Interviewer: The target is a YdhG-like domain-containing protein: MADSRTNAENTAATDAEAQTFTEEERAAMRERAKEQRRSRRASKADGERDVLEKIAEMDEPDRSMAERIHAIIKESAPDLTPRTWYGMPAYAKNGSVVCFFQSAGKFKTRYATLGFNDSANLDDGTMWPTAYALKELTPADEERIRELVKKAVS

The starting binder is a nanobody, numbered sequentially along its chain: QVQLVESGGGVVQAGGSLRLSCAASGSGYKILAMAWYRQAPGNVRRLVAAILIGLNTRNYEDSVRGRFTISRDNAENTVSLQMNSLKPEDTAIYYCNVNSRNRETGPERESWGQGTQVTVSS

The predicted pose of the binder on its target:
Amino acid sequence: MADSRTNAENTAATDAEAQTFTEEERAAMRERAKEQRRSRRASKADGERDVLEKIAEMDEPDRSMAERIHAIIKESAPDLTPRTWYGMPAYAKNGSVVCFFQSAGKFKTRYATLGFNDSANLDDGTMWPTAYALKELTPADEERIRELVKKAVS
Amino acid sequence: QVQLVESGGGVVQAGGSLRLSCAASGSGYKILAMAWYRQAPGNVRRLVAAILIGLNTRNYEDSVRGRFTISRDNAENTVSLQMNSLKPEDTAIYYCNVNSRNRETGPERESWGQGTQVTVSS
């Protein structure tokens, strides 16, 4: 029975030490947490501003589609952080881009693309789509995108 | 980890040309995108050109479109930027950027070169 007492004491001592922080220490921890939340909100707002600037640079129909998709993602997956990614609107979780909008005009392609990276939880059996061609957005397309985005972050 | 080495910067007169090159080294990674960014004094780093490998598409900042060409050599894991009709406004430190993923375990990661100076004199 070597060291089982030591392991239990170490675990209990660590838990007890965490639970016996003074009120001054707990107040400082609360203030640090508040500062971290404010910093994350400011960074998210900066990323959204950058994305909206890129969307504003697009020609139609890309701009209207990107605006709608941005709104859908903001509503359906509010924990995603907007950021620009290789000149595109993109939406990240824990620093990894989950999805992005590639404009047809900027990239000189036949259609815009809503793309999903490996961090998107879209697995469905042994085969599933990871990119969607967009020429316009109908109400049915918007509902499909809402469901895709909710699944991607689930 | 992917390591990046840029070369080809220098001083050139307006209207001239330069070719930047960036070699990516390392193993066990899948490259998803390769790009060039630049940073002029007092400004933030901004995208110049990118290749998205999976979609096989390219993006260019409007001010360089038609003058700069980004290209990739898969065999050497090298991305290049051909810069023609250079203007004094193109003066900046140019940074190579690679987005990659460890094929077995990792999330996406961006890697940056140390930068190469391009100076366009009038």

Where do they meet?

Designer: Around target Tyr86, which binder Ala33, Ala35, Leu47, Ala50, Leu52, Asn97 and Asn99 surround. The binder's CDR2 loop also reaches target Met88, Phe100 and Phe107, while CDR3 meets polar residues, including target Asp118. All structures and binding outcomes here are computed, not measured.

Interviewer: Take A35V+P107I. Binder Ala35 rests against target Tyr86, and binder Pro107 grazes target Ser96. Tighter or looser?

Designer: Far looser, by prediction. No reliable pose emerges, so contacts cannot explain it, though valine may crowd the tyrosine.

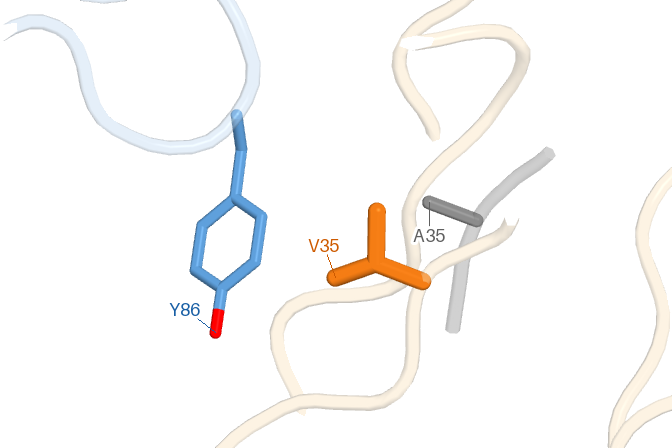
A35V beside target Tyr86, with the old side chain gray, the new one orange and target residues blue. Only one of the repeated predictions is pictured each time, with dashes for its possible hydrogen bonds; the description keeps to bonds found in a majority of the models.

Interviewer: In L52F+R58E, the leucine touches target Tyr86, Met88 and Phe107, and the arginine brushes target Lys106 and Phe107. Is binding predicted to drop?

Designer: Yes, sharply. Phenylalanine keeps the same partners, but the binder shifts and its Thr57 stops packing against target Gln102. Added bulk or the reversed charge could be responsible.

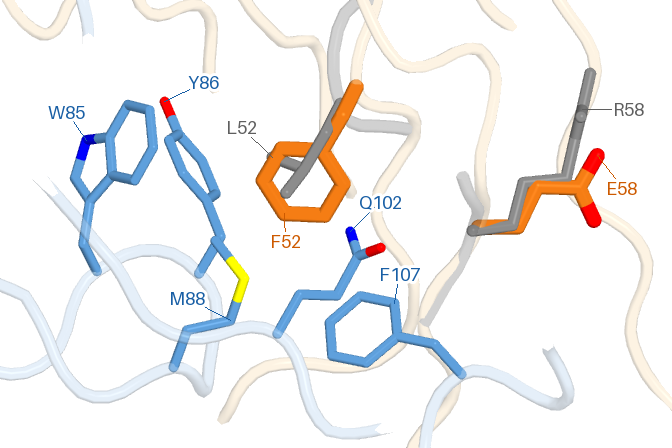
L52F+R58E near target Tyr86, Met88 and Phe107, with the old binder laid onto the new pose.

Interviewer: T57G+N99A replaces a threonine hydrogen-bonded to target Gln102 and an asparagine against target Tyr86. Would it outcompete the starting design?

Designer: Plausibly yes, the prediction says, so it becomes the parent for further substitutions. The pose shifts, and the backbones of binder Ala99, Asn56 and Arg58 hydrogen-bond to target Tyr86, Gln102 and Phe107 respectively. Smaller side chains may let the main chain settle closer, though neither substitution is isolated.

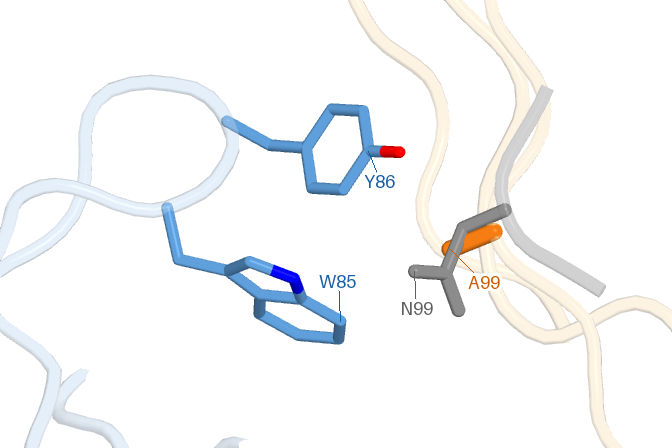
N99A beside target Trp85 and Tyr86.

Interviewer: In A33W+E108W, the alanine touches target Tyr86 and the glutamate bonds to target Val97's backbone. Does this candidate hold on as well?

Designer: No, its modelled hold is weaker. It docks differently, with binder Trp33 on target Arg32 and Gln36, and binder Trp108 on the aromatic patch around target Tyr86. The original arrangement probably cannot house both rings.

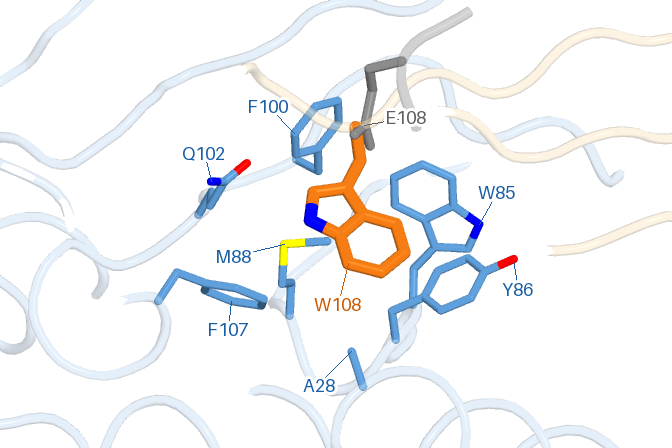
E108W among target Trp85, Tyr86, Phe100 and Phe107.

Interviewer: L55Y+N59E changes a leucine on target Phe100 and an asparagine that bonds to target Tyr86's backbone and touches Phe107. Tighter or looser?

Designer: Much looser, as computed. Tyrosine adds target Thr113 and Ala131, but binder positions 58 and 59 both lose their hydrogen bonds to the target backbone. Glutamate's side chain lacks asparagine's donor, which may matter.

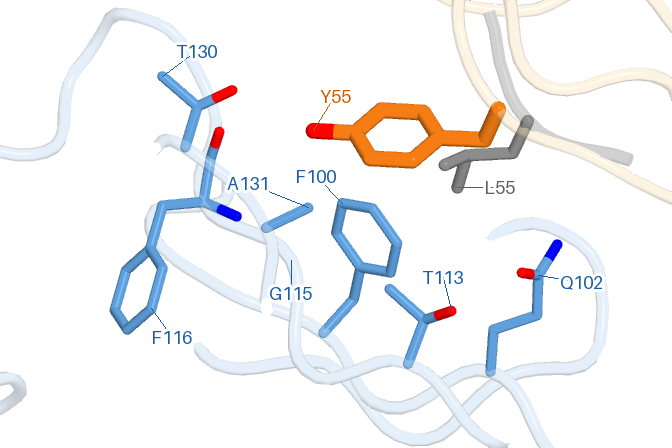
L55Y near target Phe100, Thr113 and Ala131.

Interviewer: Assume R58V+E110W. The arginine pairs backbones with target Phe107, and the glutamate salt-bridges target Arg83. Does predicted binding fall?

Designer: Yes, steeply. Both links disappear as the pose shifts and tryptophan settles against target Trp85 and Tyr86. The extra aromatic contact apparently cannot compensate for the rearrangement.

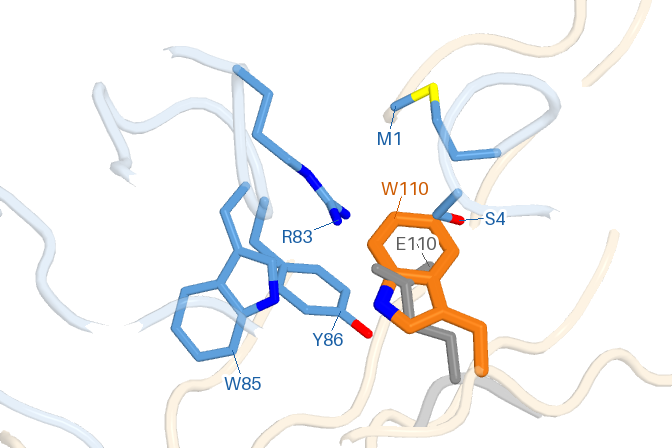
E110W near target Arg83, Trp85 and Tyr86.

Interviewer: L55Y+R58W revisits the leucine on target Phe100 and the arginine bonded to target Phe107. Would it beat the parent?

Designer: No, it is expected to lose. Tyrosine adds target Thr113, while tryptophan only skims the surface and the backbone bond goes. Either ring might fit awkwardly.

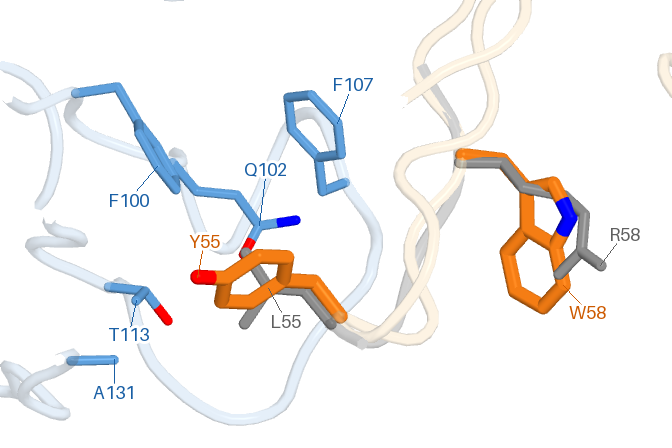
L55Y+R58W near target Phe100, Phe107 and Thr113.

Interviewer: A35Y alone replaces an alanine against target Tyr86. Does the binder hold as well as before?

Designer: No, far less well in the prediction, with no dependable pose. The pocket for the target's tyrosine probably has no room for a second ring.

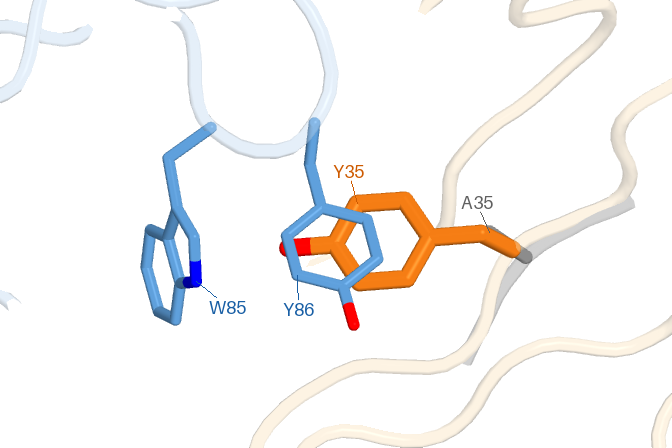
A35Y laid onto the parent's pose, beside target Trp85 and Tyr86.

Interviewer: R101W removes an arginine salt-bridged to target Asp118. Tighter or looser?

Designer: Neither; predicted affinity roughly matches the parent, which stays. Tryptophan still lies against the aspartate, and binder Lys30 takes over the salt bridge, perhaps offsetting the loss.

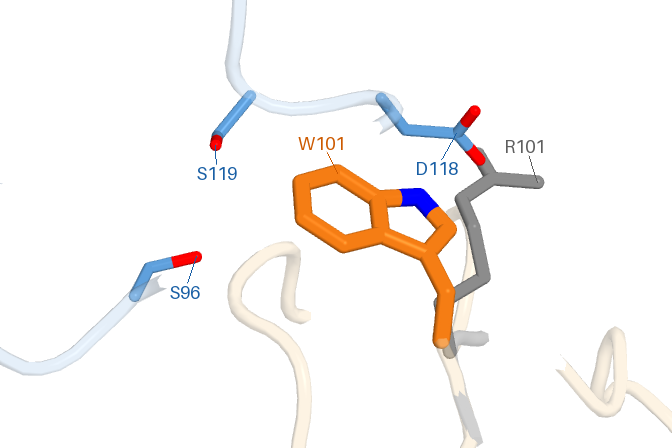
R101W beside target Asp118 and Ser119.

Interviewer: Suppose R58I, at the arginine pairing backbones with target Phe107. Is a drop predicted?

Designer: No, binding should stay about level, and the parent stands. The binder shifts, losing that bond and its Asn56 bond to target Gln102. Losing the position 58 bond therefore seems insufficient to explain the earlier declines.

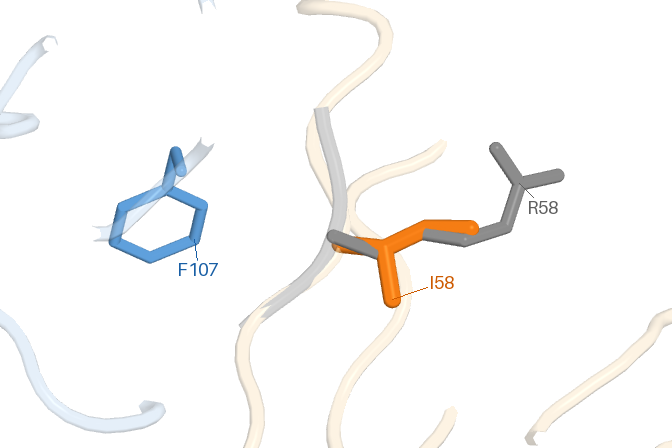
R58I beside target Phe107.

Interviewer: In E108S+R109S, the glutamate bonds to target Val97's backbone, while the arginine has no consistent partner. Would this outcompete the parent?

Designer: Plausibly not; they are modelled as evenly matched, so neither substitution is kept. In a shifted pose, binder Ser108's backbone bonds to target Ser96, possibly an even trade.

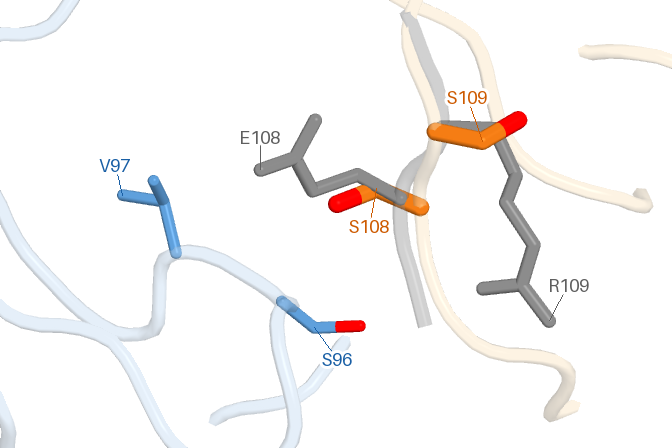
E108S+R109S near target Ser96 and Val97, with the old binder laid onto the new pose.

Interviewer: L52R+N59D replaces the leucine on target Met88 and Phe107 and the asparagine bonded to target Tyr86's backbone. Is the hold as good?

Designer: No, it is predicted to be far weaker. Arginine lies against target Trp85 and Met88, the asparagine's bond vanishes, and binder Asp62 loses its salt bridge to target Lys106. Charges probably suit this hydrophobic patch poorly.

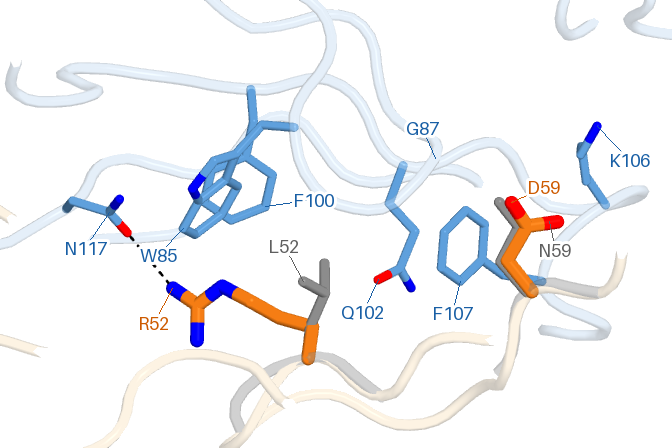
L52R+N59D near target Trp85, Lys106 and Phe107, with the old binder laid onto the new pose.

Interviewer: A35S+R58G alters the alanine against target Tyr86 and the arginine bonded to target Phe107. Tighter or looser?

Designer: Far looser, computationally, with no trustworthy pose to interpret. Serine may bring unwelcome polarity to the pocket, or glycine may make CDR2 too flexible.

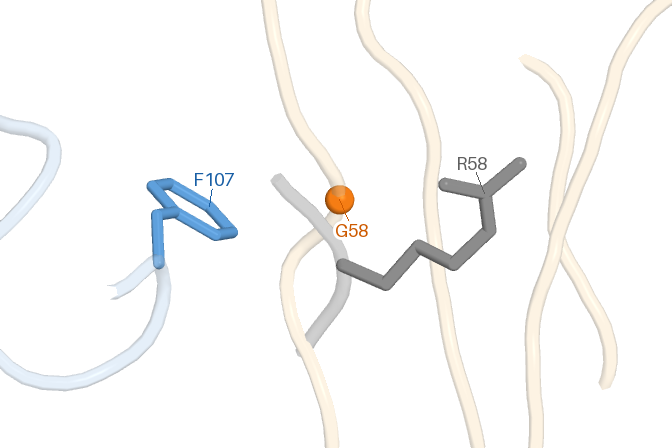
R58G beside target Phe107.

Interviewer: Assume L52I+R101W, changing the leucine on target Met88 and Phe107 and the arginine paired with target Asp118. Does predicted binding drop?

Designer: No, it is predicted to rise, making this the parent. Isoleucine contacts target Trp85, Tyr86 and Met88, and tryptophan covers target Asp118 and Ser119. Binder Lys30 bridges to that aspartate, and binder Leu32 reaches target Trp85. Since R101W alone is neutral, isoleucine's branched shape probably supplies the gain, by itself or together with the tryptophan.

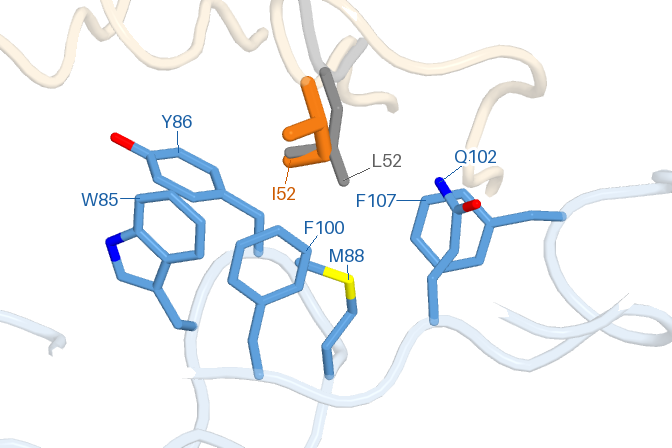
L52I among target Trp85, Tyr86 and Met88.

Interviewer: In A33L+G57V, the alanine touches target Tyr86 and the glycine grazes target Phe107 and Thr109. Would this candidate displace the parent?

Designer: No, it is expected to lose badly, and no convincing pose forms. Crowding at either small residue is a reasonable guess.

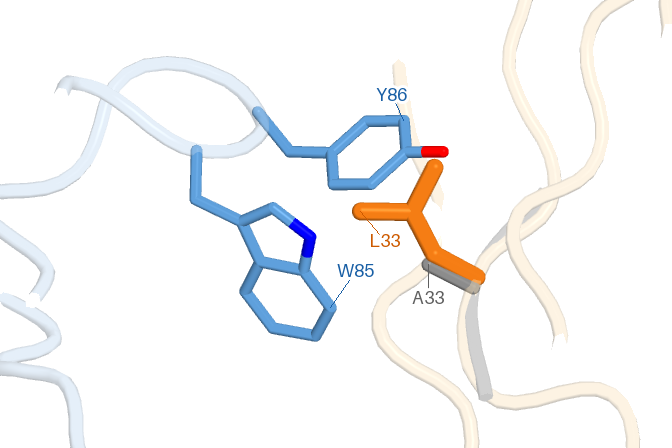
A33L laid onto the parent's pose, beside target Trp85 and Tyr86.

Interviewer: E108D shortens a glutamate now hydrogen-bonded to target Trp85, Ser96 and Val97. Does it hold on as well?

Designer: Yes, about as well by prediction, so the parent stays. Aspartate loses target Trp85 but bonds to Ser96 and the Val97 backbone, which apparently suffices.

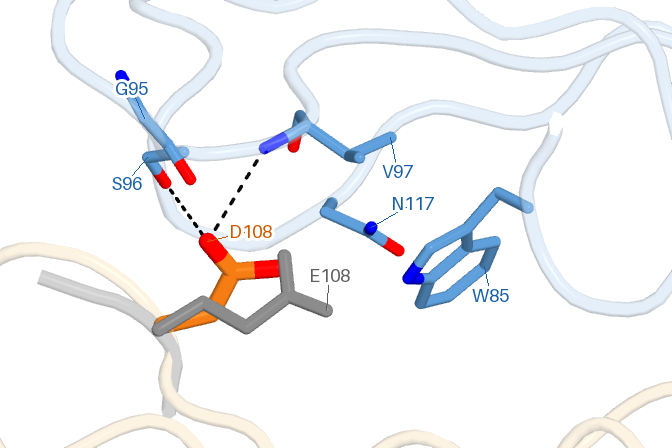
E108D near target Trp85, Ser96 and Val97.

Interviewer: P107T replaces a proline lightly touching target Asn94 and Ser96. Tighter or looser?

Designer: Tighter, as predicted, and it is kept. Threonine only brushes target Ser96, and binder Glu110 loses its salt bridge to target Arg83, so contacts do not explain the gain. Removing proline may relax CDR3.

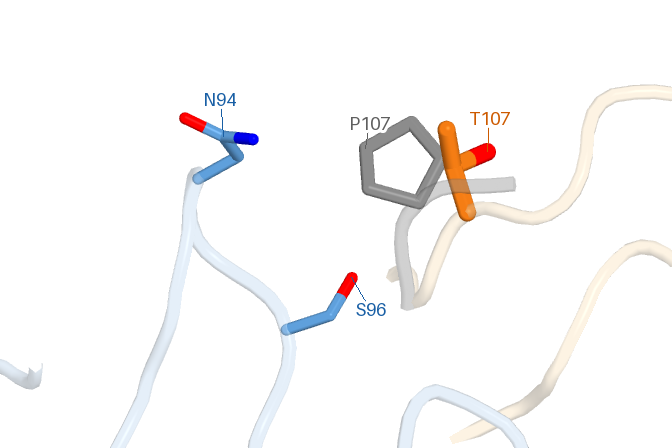
P107T near target Asn94 and Ser96.

Interviewer: Which design comes out best?

Designer: The one carrying L52I+T57G+N99A+R101W+P107T, with a confidently modelled interface and far better predicted binding than the start: QVQLVESGGGVVQAGGSLRLSCAASGSGYKILAMAWYRQAPGNVRRLVAAIIIGLNGRNYEDSVRGRFTISRDNAENTVSLQMNSLKPEDTAIYYCNVASWNRETGTERESWGQGTQVTVSS

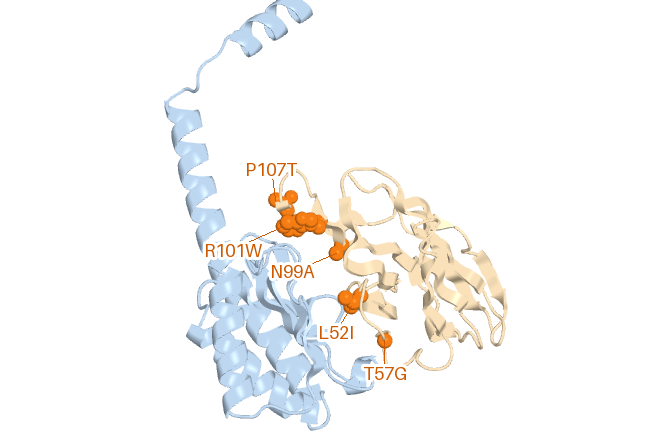
The final complex, with the target pale blue, the binder pale orange and the substituted side chains as orange spheres.

Interviewer: What does this target want from a binder?

Designer: The predictions favor a snug pocket for target Tyr86, lined by binder Ala33, Ala35, Leu47 and Ala50, with hydrogen bonds from binder Asn59, Asn97 and the Ala99 backbone. They favor aliphatic residues, binder Ile52 and Leu55, on the neighboring hydrophobic patch, alongside glycine at binder position 57 and threonine at 107. Binder position 101 accepts arginine or tryptophan, and 108 accepts glutamate, aspartate or serine.

They disfavor a large ring at binder position 35. Judging only from paired substitutions, they also discourage smaller changes there, bulk at 33, and charge at 52 or 59.